The binder covers a surface of mixed character, where nonpolar side chains from several strands meet a helical stretch and loops rich in charged residues. The surface belongs to a bacterial Activator of Hsp90 ATPase homologue 1/2-like C-terminal domain-containing protein.

Target: MPRVDHAMLWIDAPAPRVFNAWTDPRALIEWLPPEGMRGRVARFDPQPGGSFRLTLTRTDGPAADAKSTDDSDVVEGRFVVVEPHARISVEVDFDSERPEFQGTMTMEWTFTTDKMGTTVRIAAWNVPPGIDPRDHEAGLASSLTNLSRYLAKEAA

Starting nanobody: QVQLQESGGGLEQAGDSLRLSCAASGLTFGNYVDGWFRQAPGKEREFVAYISVGGQNTYYTNSVKGRFTISRDNAKNTVYLQMNSLKPEDTAVYYCARGPVWAFGIPKDDFGYWGQGTQVTVSS

Structure prediction before any mutation:
Amino acid sequence: MPRVDHAMLWIDAPAPRVFNAWTDPRALIEWLPPEGMRGRVARFDPQPGGSFRLTLTRTDGPAADAKSTDDSDVVEGRFVVVEPHARISVEVDFDSERPEFQGTMTMEWTFTTDKMGTTVRIAAWNVPPGIDPRDHEAGLASSLTNLSRYLAKEAA
Amino acid sequence: QVQLQESGGGLEQAGDSLRLSCAASGLTFGNYVDGWFRQAPGKEREFVAYISVGGQNTYYTNSVKGRFTISRDNAKNTVYLQMNSLKPEDTAVYYCARGPVWAFGIPKDDFGYWGQGTQVTVSS
């Protein structure tokens, strides 16, 4: 059976607001980076065929290793589908020197109005095998929780 | 802020066992993976082992399989590397690392948080 990593969460915000938190780079960098990381957007063109490039750095210090400062973790890819308020599909390129972390992952986010909120579903496939499925699903769920928290703060 | 502190390194004879510990202090929100890396003199840092978010899956580089065991004690916020049947080629500075997980997986080449290292020396 082909591997597909999943997560979903109901978010107490209308679909346009939830969708726009993904496609607005100022919002995206507030919720998408994991704990302890800061994001910077180098390129972000949220339309089919458009590219994106994000850079992550540690928030708690200088380059501890001193030698790899500017590119310690880069996420690059392209938008494949951008259906306003409904669906985003991206291809994410992994260019690690370790073969188990190489490849191009496809990730699809769907936004479905559900009463007064939005059910967000994520499916990912072609995930590099070095990324354990359960770790990735925990990461997807963590990012959804961060999105929900971001939107709750913004509404207040 | 999160800090990782390795301990348990030292001088051992070939065939001996040694247990390294990595204590984490500070808040780590969300889910994370933990790993051990090592750097021998004149060589690049290499991956040794990691343990998944739930602790159910472990992965080891080929040269340590069957000899080393990674484990995690969530109550103590501590990660261990049990090193059995030590060989002189295991001589290195050992680093623990913690990587938060997110929608794009884990941070690939920089786990985000690194310890300062502990020296392990194995003489024949």
């Amino acid at each position: 059976m082909p591997r597909v990593d999943h997560a979903m969460l109901w978010i107490d915000a209308p679909a346009p607001r939830v969708f726009n938190a993904w496609t607005d780079p100022r919002a995206l960098i507030e919720w998408l980076p994991p704990e302890g990381m800061r994001g910077r957007v180098a390129r972000f063109d949220p339309q089919p065929g458009g590219s994106f490039r994000l850079t992550l750095t540690r928030t708690d210090g200088p380059a501890a290793d001193a030698k790899s400062t500017d590119d310690s973790d880069v996420v690059e890819g392209r938008f494949v589908v951008v259906e306003p308020h409904a669906r985003i599909s991206v291809e994410v390129d992994f260019d690690s020197e370790r073969p188990e972390f190489q490849g191009t992952m496809t990730m699809e986010w769907t936004f479905t109005t559900d009463k007064m909120g939005t059910t967000v579903r994520i499916a990912a496939w072609n995930v590099p095998p070095g990324i354990d499925p359960r770790d990735h699903e925990a990461g997807l769920a963590s990012s959804l929780t961060n999105l929900s928290r971001y939107l709750a703060k913004e509404a207040a | 802020q999160v800090q990782l502190q390795e301990s348990g390194g030292g001088l051992e004879q070939a065939g001996d066992s040694l247990r390294l510990s990595c204590a984490a202090s500070g808040l780590t929100f969300g889910n994370y993976v933990d790993g051990w890396f090592r750097q021998a003199p004149g060589k690049e840092r290499e991956f040794v082992a990691y343990i998944s978010v739930g602790g159910q899956n472990t992965y080891y580089t080929n040269s340590v399989k069957g000899r080393f065991t990674i484990s995690r004690d969530n109550a103590k916020n501590t990660v261990y590397l049990q090193m059995n049947s030590l060989k002189p080629e295991d001589t290195a500075v050992y680093y623990c690392a913690r990587g938060p997980v997110w929608a794009f997986g884990i941070p690939k080449d920089d786990f985000g948080y690194w310890g300062q290292g502990t020296q392990v020396t194995v003489s024949s």

Every structure and outcome here is computed, and none of these nanobodies has been made or assayed. Numbering runs sequentially along each chain, not by an antibody scheme. Each variant mutates the best binder so far, called the baseline, and is compared with it.

## Variant 1

Q: What does Y50S + V101A do to the starting nanobody?

A: It is predicted to diminish binding sharply. In the baseline, Tyr50 of CDR2 hydrogen-bonds to the backbone of target Gly130, and Val101 of CDR3 rests against the target helix at Ala138 and Gly139. Both side chains shrink, but the variant has no reliable pose to show which change matters.

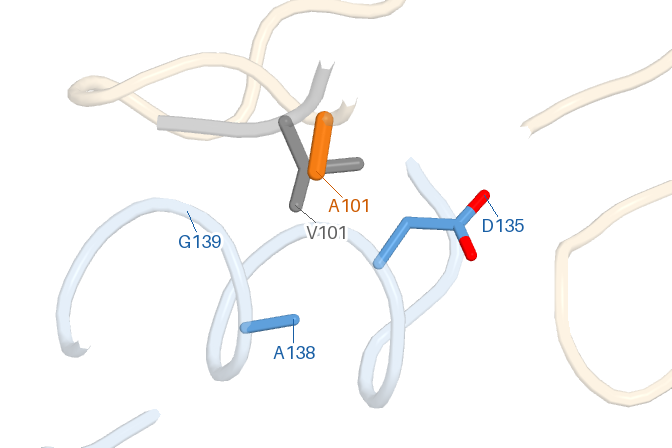
V101A beside target Asp135, Ala138 and Gly139, with the old side chain gray, the new orange and target residues blue. Only one of the repeated predictions is pictured each time, with dashes for its possible hydrogen bonds; a bond that most other predictions lack is treated as absent in the text.

## Variant 2

Q: How does V101Y fare alone?

A: It is computed to be strongly unfavorable, and the binder cannot be placed with confidence. Tyrosine may be too bulky for valine's spot against target Ala138 and Gly139.

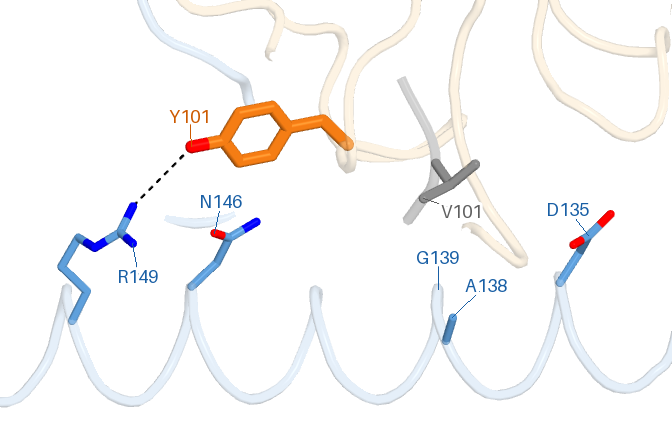
V101Y near target Asp135, Ala138, Gly139, Asn146 and Arg149.

## Variant 3

Q: What follows from V33P + P100Y + F104G?

A: This variant is far less likely to bind, by the model. Originally Val33 contacts target Asp135, Pro100 meets target Pro34, and Phe104 nestles among target Leu32, Val75, Val92 and Met107. Emptying that hydrophobic pocket is a plausible cost, but the mutations come together and leave no trustworthy pose.

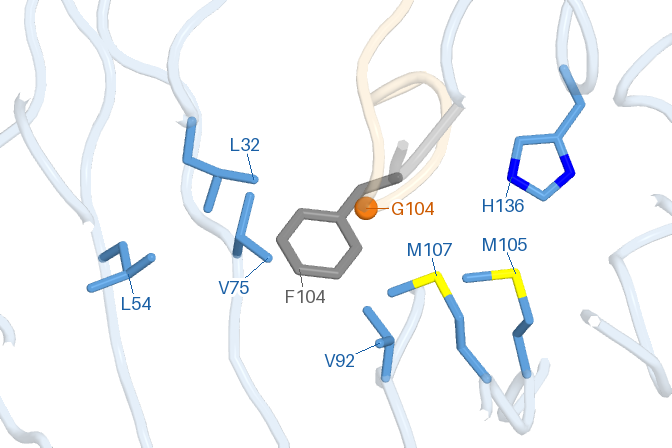
F104G amid target Leu32, Val75, Val92 and Met107.

## Variant 4

Q: What is the effect of V53G + F111G + G112A?

A: The modelled interface improves, making this the baseline. Gly53 keeps the backbone hydrogen bond to target Asp135 without valine's packing. Phe111 only grazes target Met37, so its ring probably contributes little there. Ala112 trades a backbone bond to target Arg58 for contact with target Gly36. At target Glu35, a hydrogen bond from binder Tyr32 replaces packing by binder Phe29. No mutation can be credited alone.

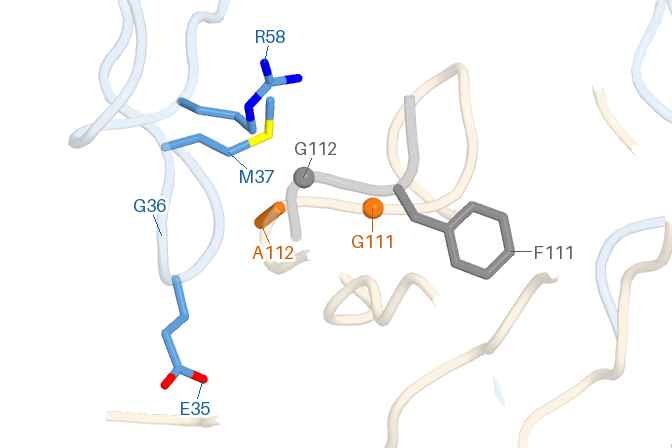
F111G + G112A near target Glu35, Gly36, Met37 and Arg58.

## Variant 5

Q: What happens with N57T in CDR2?

A: The modelled interaction gets stronger, and the mutation is kept. Asn57 by now only brushes target Asp132, whereas Thr57 lies against it and forms a hydrogen bond. The branched side chain probably holds its hydroxyl conveniently near the carboxylate. Binder Tyr50 also regains its bond to target Gly130, and binder Tyr32 settles against target Glu35.

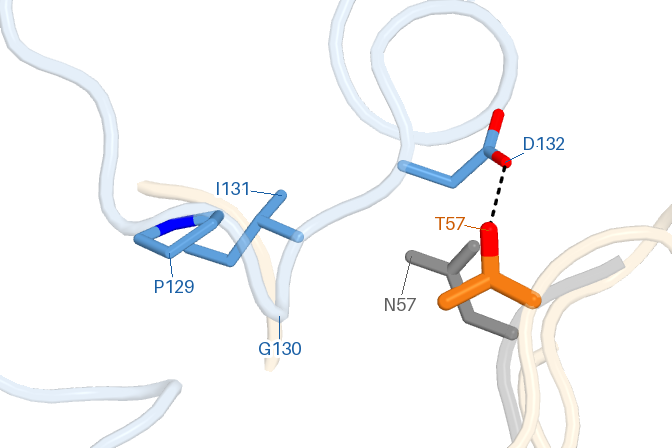
N57T beside target Pro129 through Asp132.

## Variant 6

Q: How does the nearby Y59N compare?

A: It is computed to be unfavorable, so Tyr59 stays. Tyrosine spans target Glu100 and Gly130, while the shorter asparagine reaches only Glu100. That lost coverage may explain the result, along with binder Tyr32 no longer packing against target Glu35.

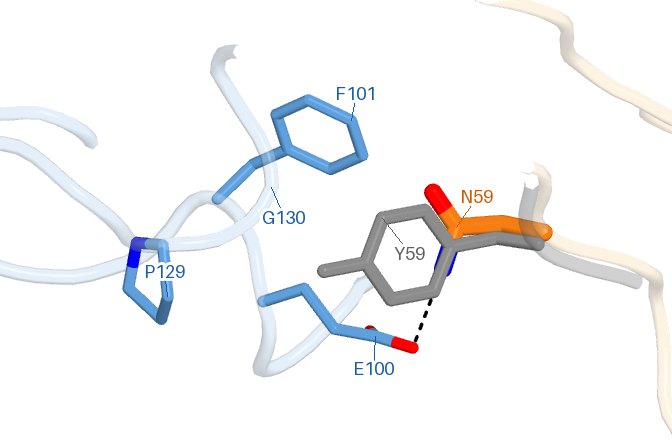
Y59N near target Glu100, Phe101, Pro129 and Gly130.

## Variant 7

Q: What does P107V + D110K do in CDR3?

A: The pair is predicted to boost binding and joins the baseline. Position 107 shifts its contact from target Met37 to Asp73. Position 110 gives up a salt bridge with target Arg98; as lysine, it lies along target Asp70 and Asp71, and its backbone bonds to target Arg58 and Asp73. A positive side chain plausibly suits this acidic loop, although neither mutation is tested alone. Elsewhere, binder Phe104 and Ile106 reach target Trp22 and Ile131 respectively, while contacts with target Glu35 are lost.

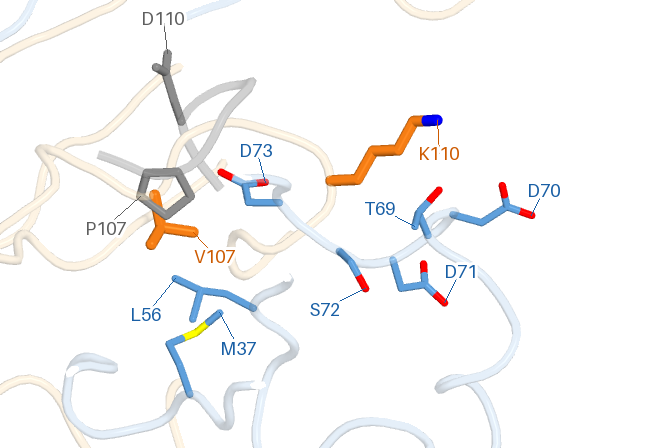
P107V + D110K near target Met37 and Thr69 through Asp73, with the old binder laid onto the new pose.

## Variant 8

Q: What comes of D34S in CDR1?

A: Predicted binding is essentially unchanged, and the baseline stands. Neither aspartate nor serine holds a steady contact with the target here.

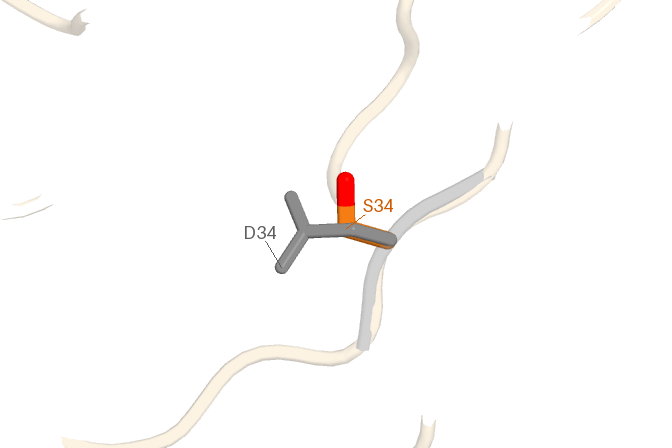
D34S, with no target residue close enough to draw.

## Variant 9

Q: Where does G54S lead?

A: The modelled interaction stays about level, so the variant is set aside. Glycine skims target Asp135, and serine adds only glancing contacts with target Asp132 and Arg134. Binder Thr28 gains a hydrogen bond to target Glu35, while binder Tyr59 loses one to target Pro129.

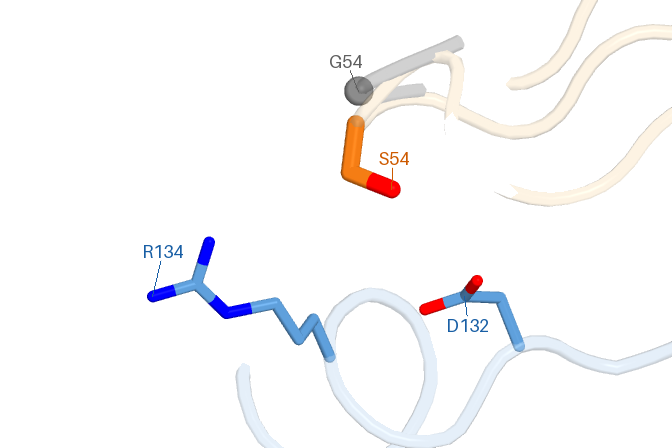
G54S beside target Asp132 and Arg134.

## Variant 10

Q: How does G53Y + Q56S + K108R perform?

A: It is computed to be roughly neutral and is not adopted. Tyr53 keeps the backbone bond to target Asp135. Ser56 replaces packing against target Arg134 with hydrogen bonds to it and Asp132. Arg108 escapes lysine's proximity to the positive target Arg98 and forms a salt bridge with target Asp73, but loses contact with target Phe101. Packing lost there and at target Trp22 and Asp71 may offset the polar gains.

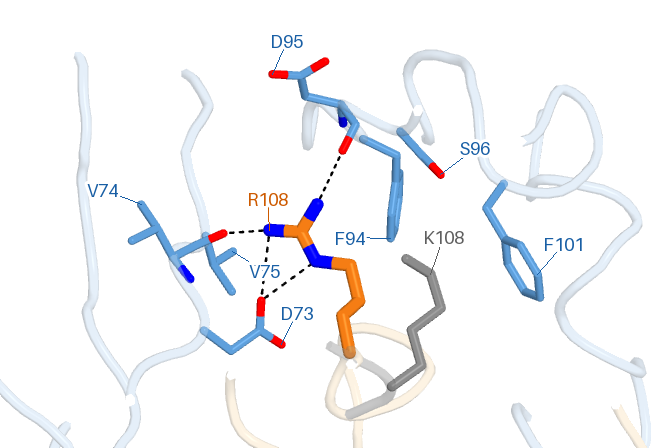
K108R near target Asp73, Val74, Asp95 and Phe101.

## Variant 11

Q: What results from G53S + T57V + D109G + K110L?

A: The modelled interface deteriorates, and the baseline is retained. Ser53 adds a hydrogen bond to target Asp135, but Val57 lacks the hydroxyl to bond with target Asp132. Gly109 loses the salt bridge to target Arg98 and a backbone bond to target Asp73. Leu110 lets go of target Arg58 and the acidic loop. Any of these losses could contribute.

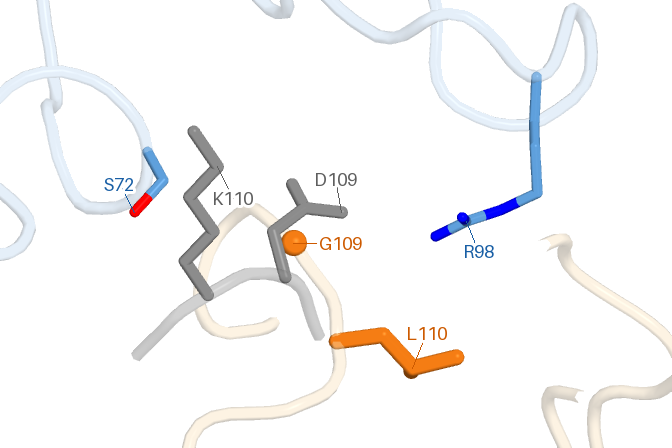
D109G + K110L near target Ser72 and Arg98, with the old binder laid onto the new pose.

## Variant 12

Q: What about F104W + I106L + K110R?

A: By the model, this variant is less likely to bind, and it is dropped. Leu106 still meets target Phe101 and Ile131, and Arg110 reproduces lysine's contacts. Trp104 occupies the same hydrophobic pocket but loses target Phe52. Its larger ring may fit less well, though such similar contacts do not clearly explain the decline.

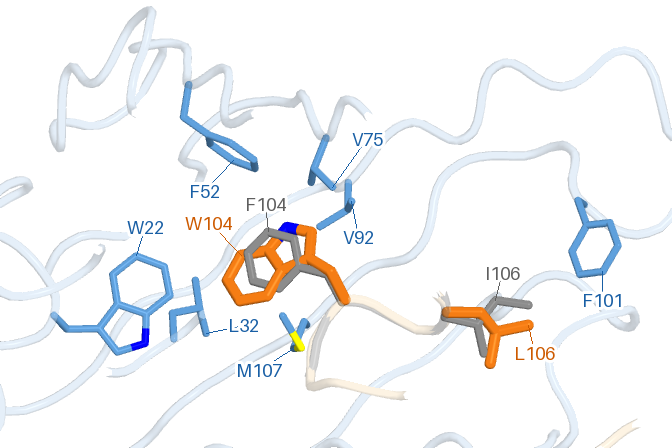
F104W + I106L among target Trp22, Leu32, Phe52, Val75, Val92, Phe101 and Met107.

## Variant 13

Q: What does N31V + G54S + I106P + K108G bring?

A: The combination is computed to be favorable and becomes the baseline. Val31 keeps asparagine's contact with target Ala138 and adds Asp135. Ser54 now hydrogen-bonds to target Asp132 and, through its backbone, Asp135. Pro106 retains target Ile131 but leaves Phe101. Gly108 preserves the backbone bond to target Asp73 while removing a positive charge near target Arg98, which may relieve repulsion.

Binder Ser52 also gains a bond to target Asp132, and binder Tyr113 engages target Gly36 and Thr59, although bonds to target Pro129 and Gly130 disappear. Since G54S alone is neutral, any benefit from it seems to depend on its companions.

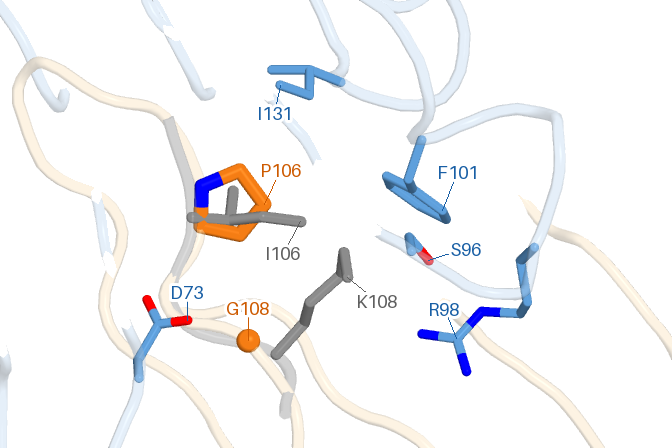
I106P + K108G near target Asp73, Arg98, Phe101 and Ile131.

## Variant 14

Q: How does the interface respond to S52T + Y59R + G111K?

A: The modelled interaction gets much weaker, so none is kept. Thr52 loses serine's hydrogen bond to target Asp132, and binder Ser54 loses its own. Arg59 forms a salt bridge with target Glu100 but approaches the like-charged target Arg98. Lys111 forfeits glycine's backbone bond to target Arg58 and makes only faint contacts. Disturbed hydrogen bonding and repulsion may both contribute.

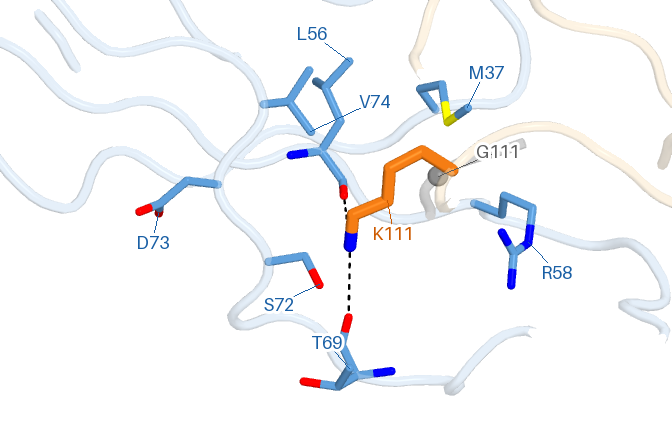
G111K near target Met37, Leu56, Arg58 and Asp73.

## Variant 15

Q: What is the outcome of F29I + Y59I + V101I?

A: Predicted binding hardly moves, and the baseline holds. Ile29 firms up a slight contact with target Glu35. Ile59 keeps target Glu100 and exchanges Gly130 for Phe101, while binder Ile101 touches target Asp135 as valine does. In this combination, isoleucine appears to supply comparable packing.

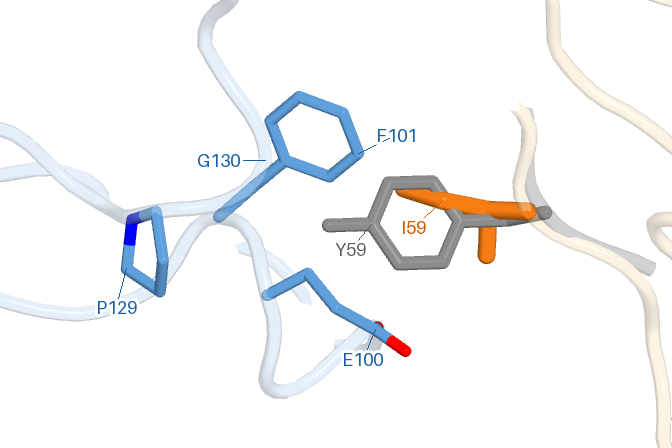
Y59I near target Glu100, Phe101, Pro129 and Gly130.

## Variant 16

Q: How does Q56D turn out?

A: The modelled interface is about as good as before, and Gln56 stays. Glutamine leans on target Arg134; aspartate forms a salt bridge with it but sits near the negative target Asp132. Attraction and repulsion may cancel.

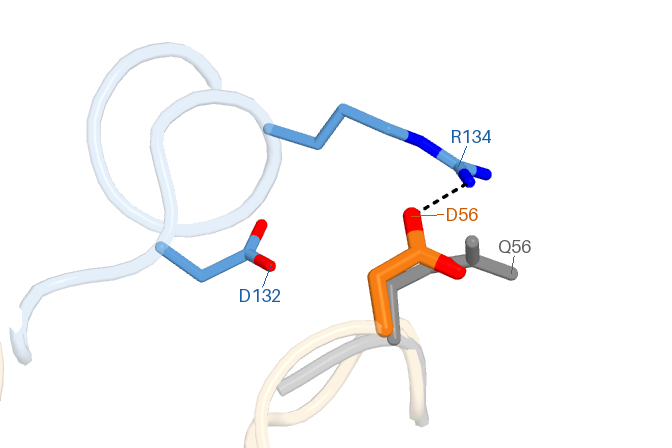
Q56D beside target Asp132 and Arg134.

## What the target wants

The best design is variant 13, predicted to bind far better than the start, with a confidently modelled interface. It carries N31V + V53G + G54S + N57T + I106P + P107V + K108G + D110K + F111G + G112A.

Final sequence: QVQLQESGGGLEQAGDSLRLSCAASGLTFGVYVDGWFRQAPGKEREFVAYISGSGQTTYYTNSVKGRFTISRDNAKNTVYLQMNSLKPEDTAVYYCARGPVWAFGPVGDKGAYWGQGTQVTVSS

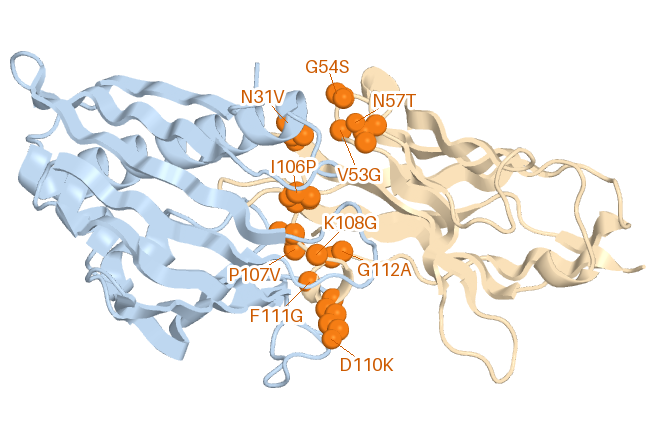
The final complex, with the target pale blue, the binder pale orange and side chains that differ from the start as orange spheres.

The predictions favor a hydrophobic CDR3 center: Trp102 against target Leu32, Pro33, Pro34, Leu56 and Val75, and Phe104 in the neighboring pocket. Between them, the Ala103 backbone bonds to target His136 and Ser143. Binder position 101 suits valine or isoleucine.

Around that center, they favor small hydroxyl side chains at binder positions 52, 54 and 57, bonding to target Asp132, and tyrosine or isoleucine at binder position 59. Farther along CDR3, Asp109 pairs with target Arg98, and Lys110 lies beside the acidic loop. Small residues at binder positions 108, 111 and 112 offer backbone bonds to target Asp73 and Arg58.

The predictions argue against tyrosine at binder position 101 and asparagine at 59. Less certainly, because the evidence comes from combinations, they discourage shrinking binder Tyr50 and Val101 together, replacing Phe104 with glycine or tryptophan, stripping the charges from 109 and 110, placing positive side chains at 59 and 111, or breaking the hydrogen bonds to target Asp132.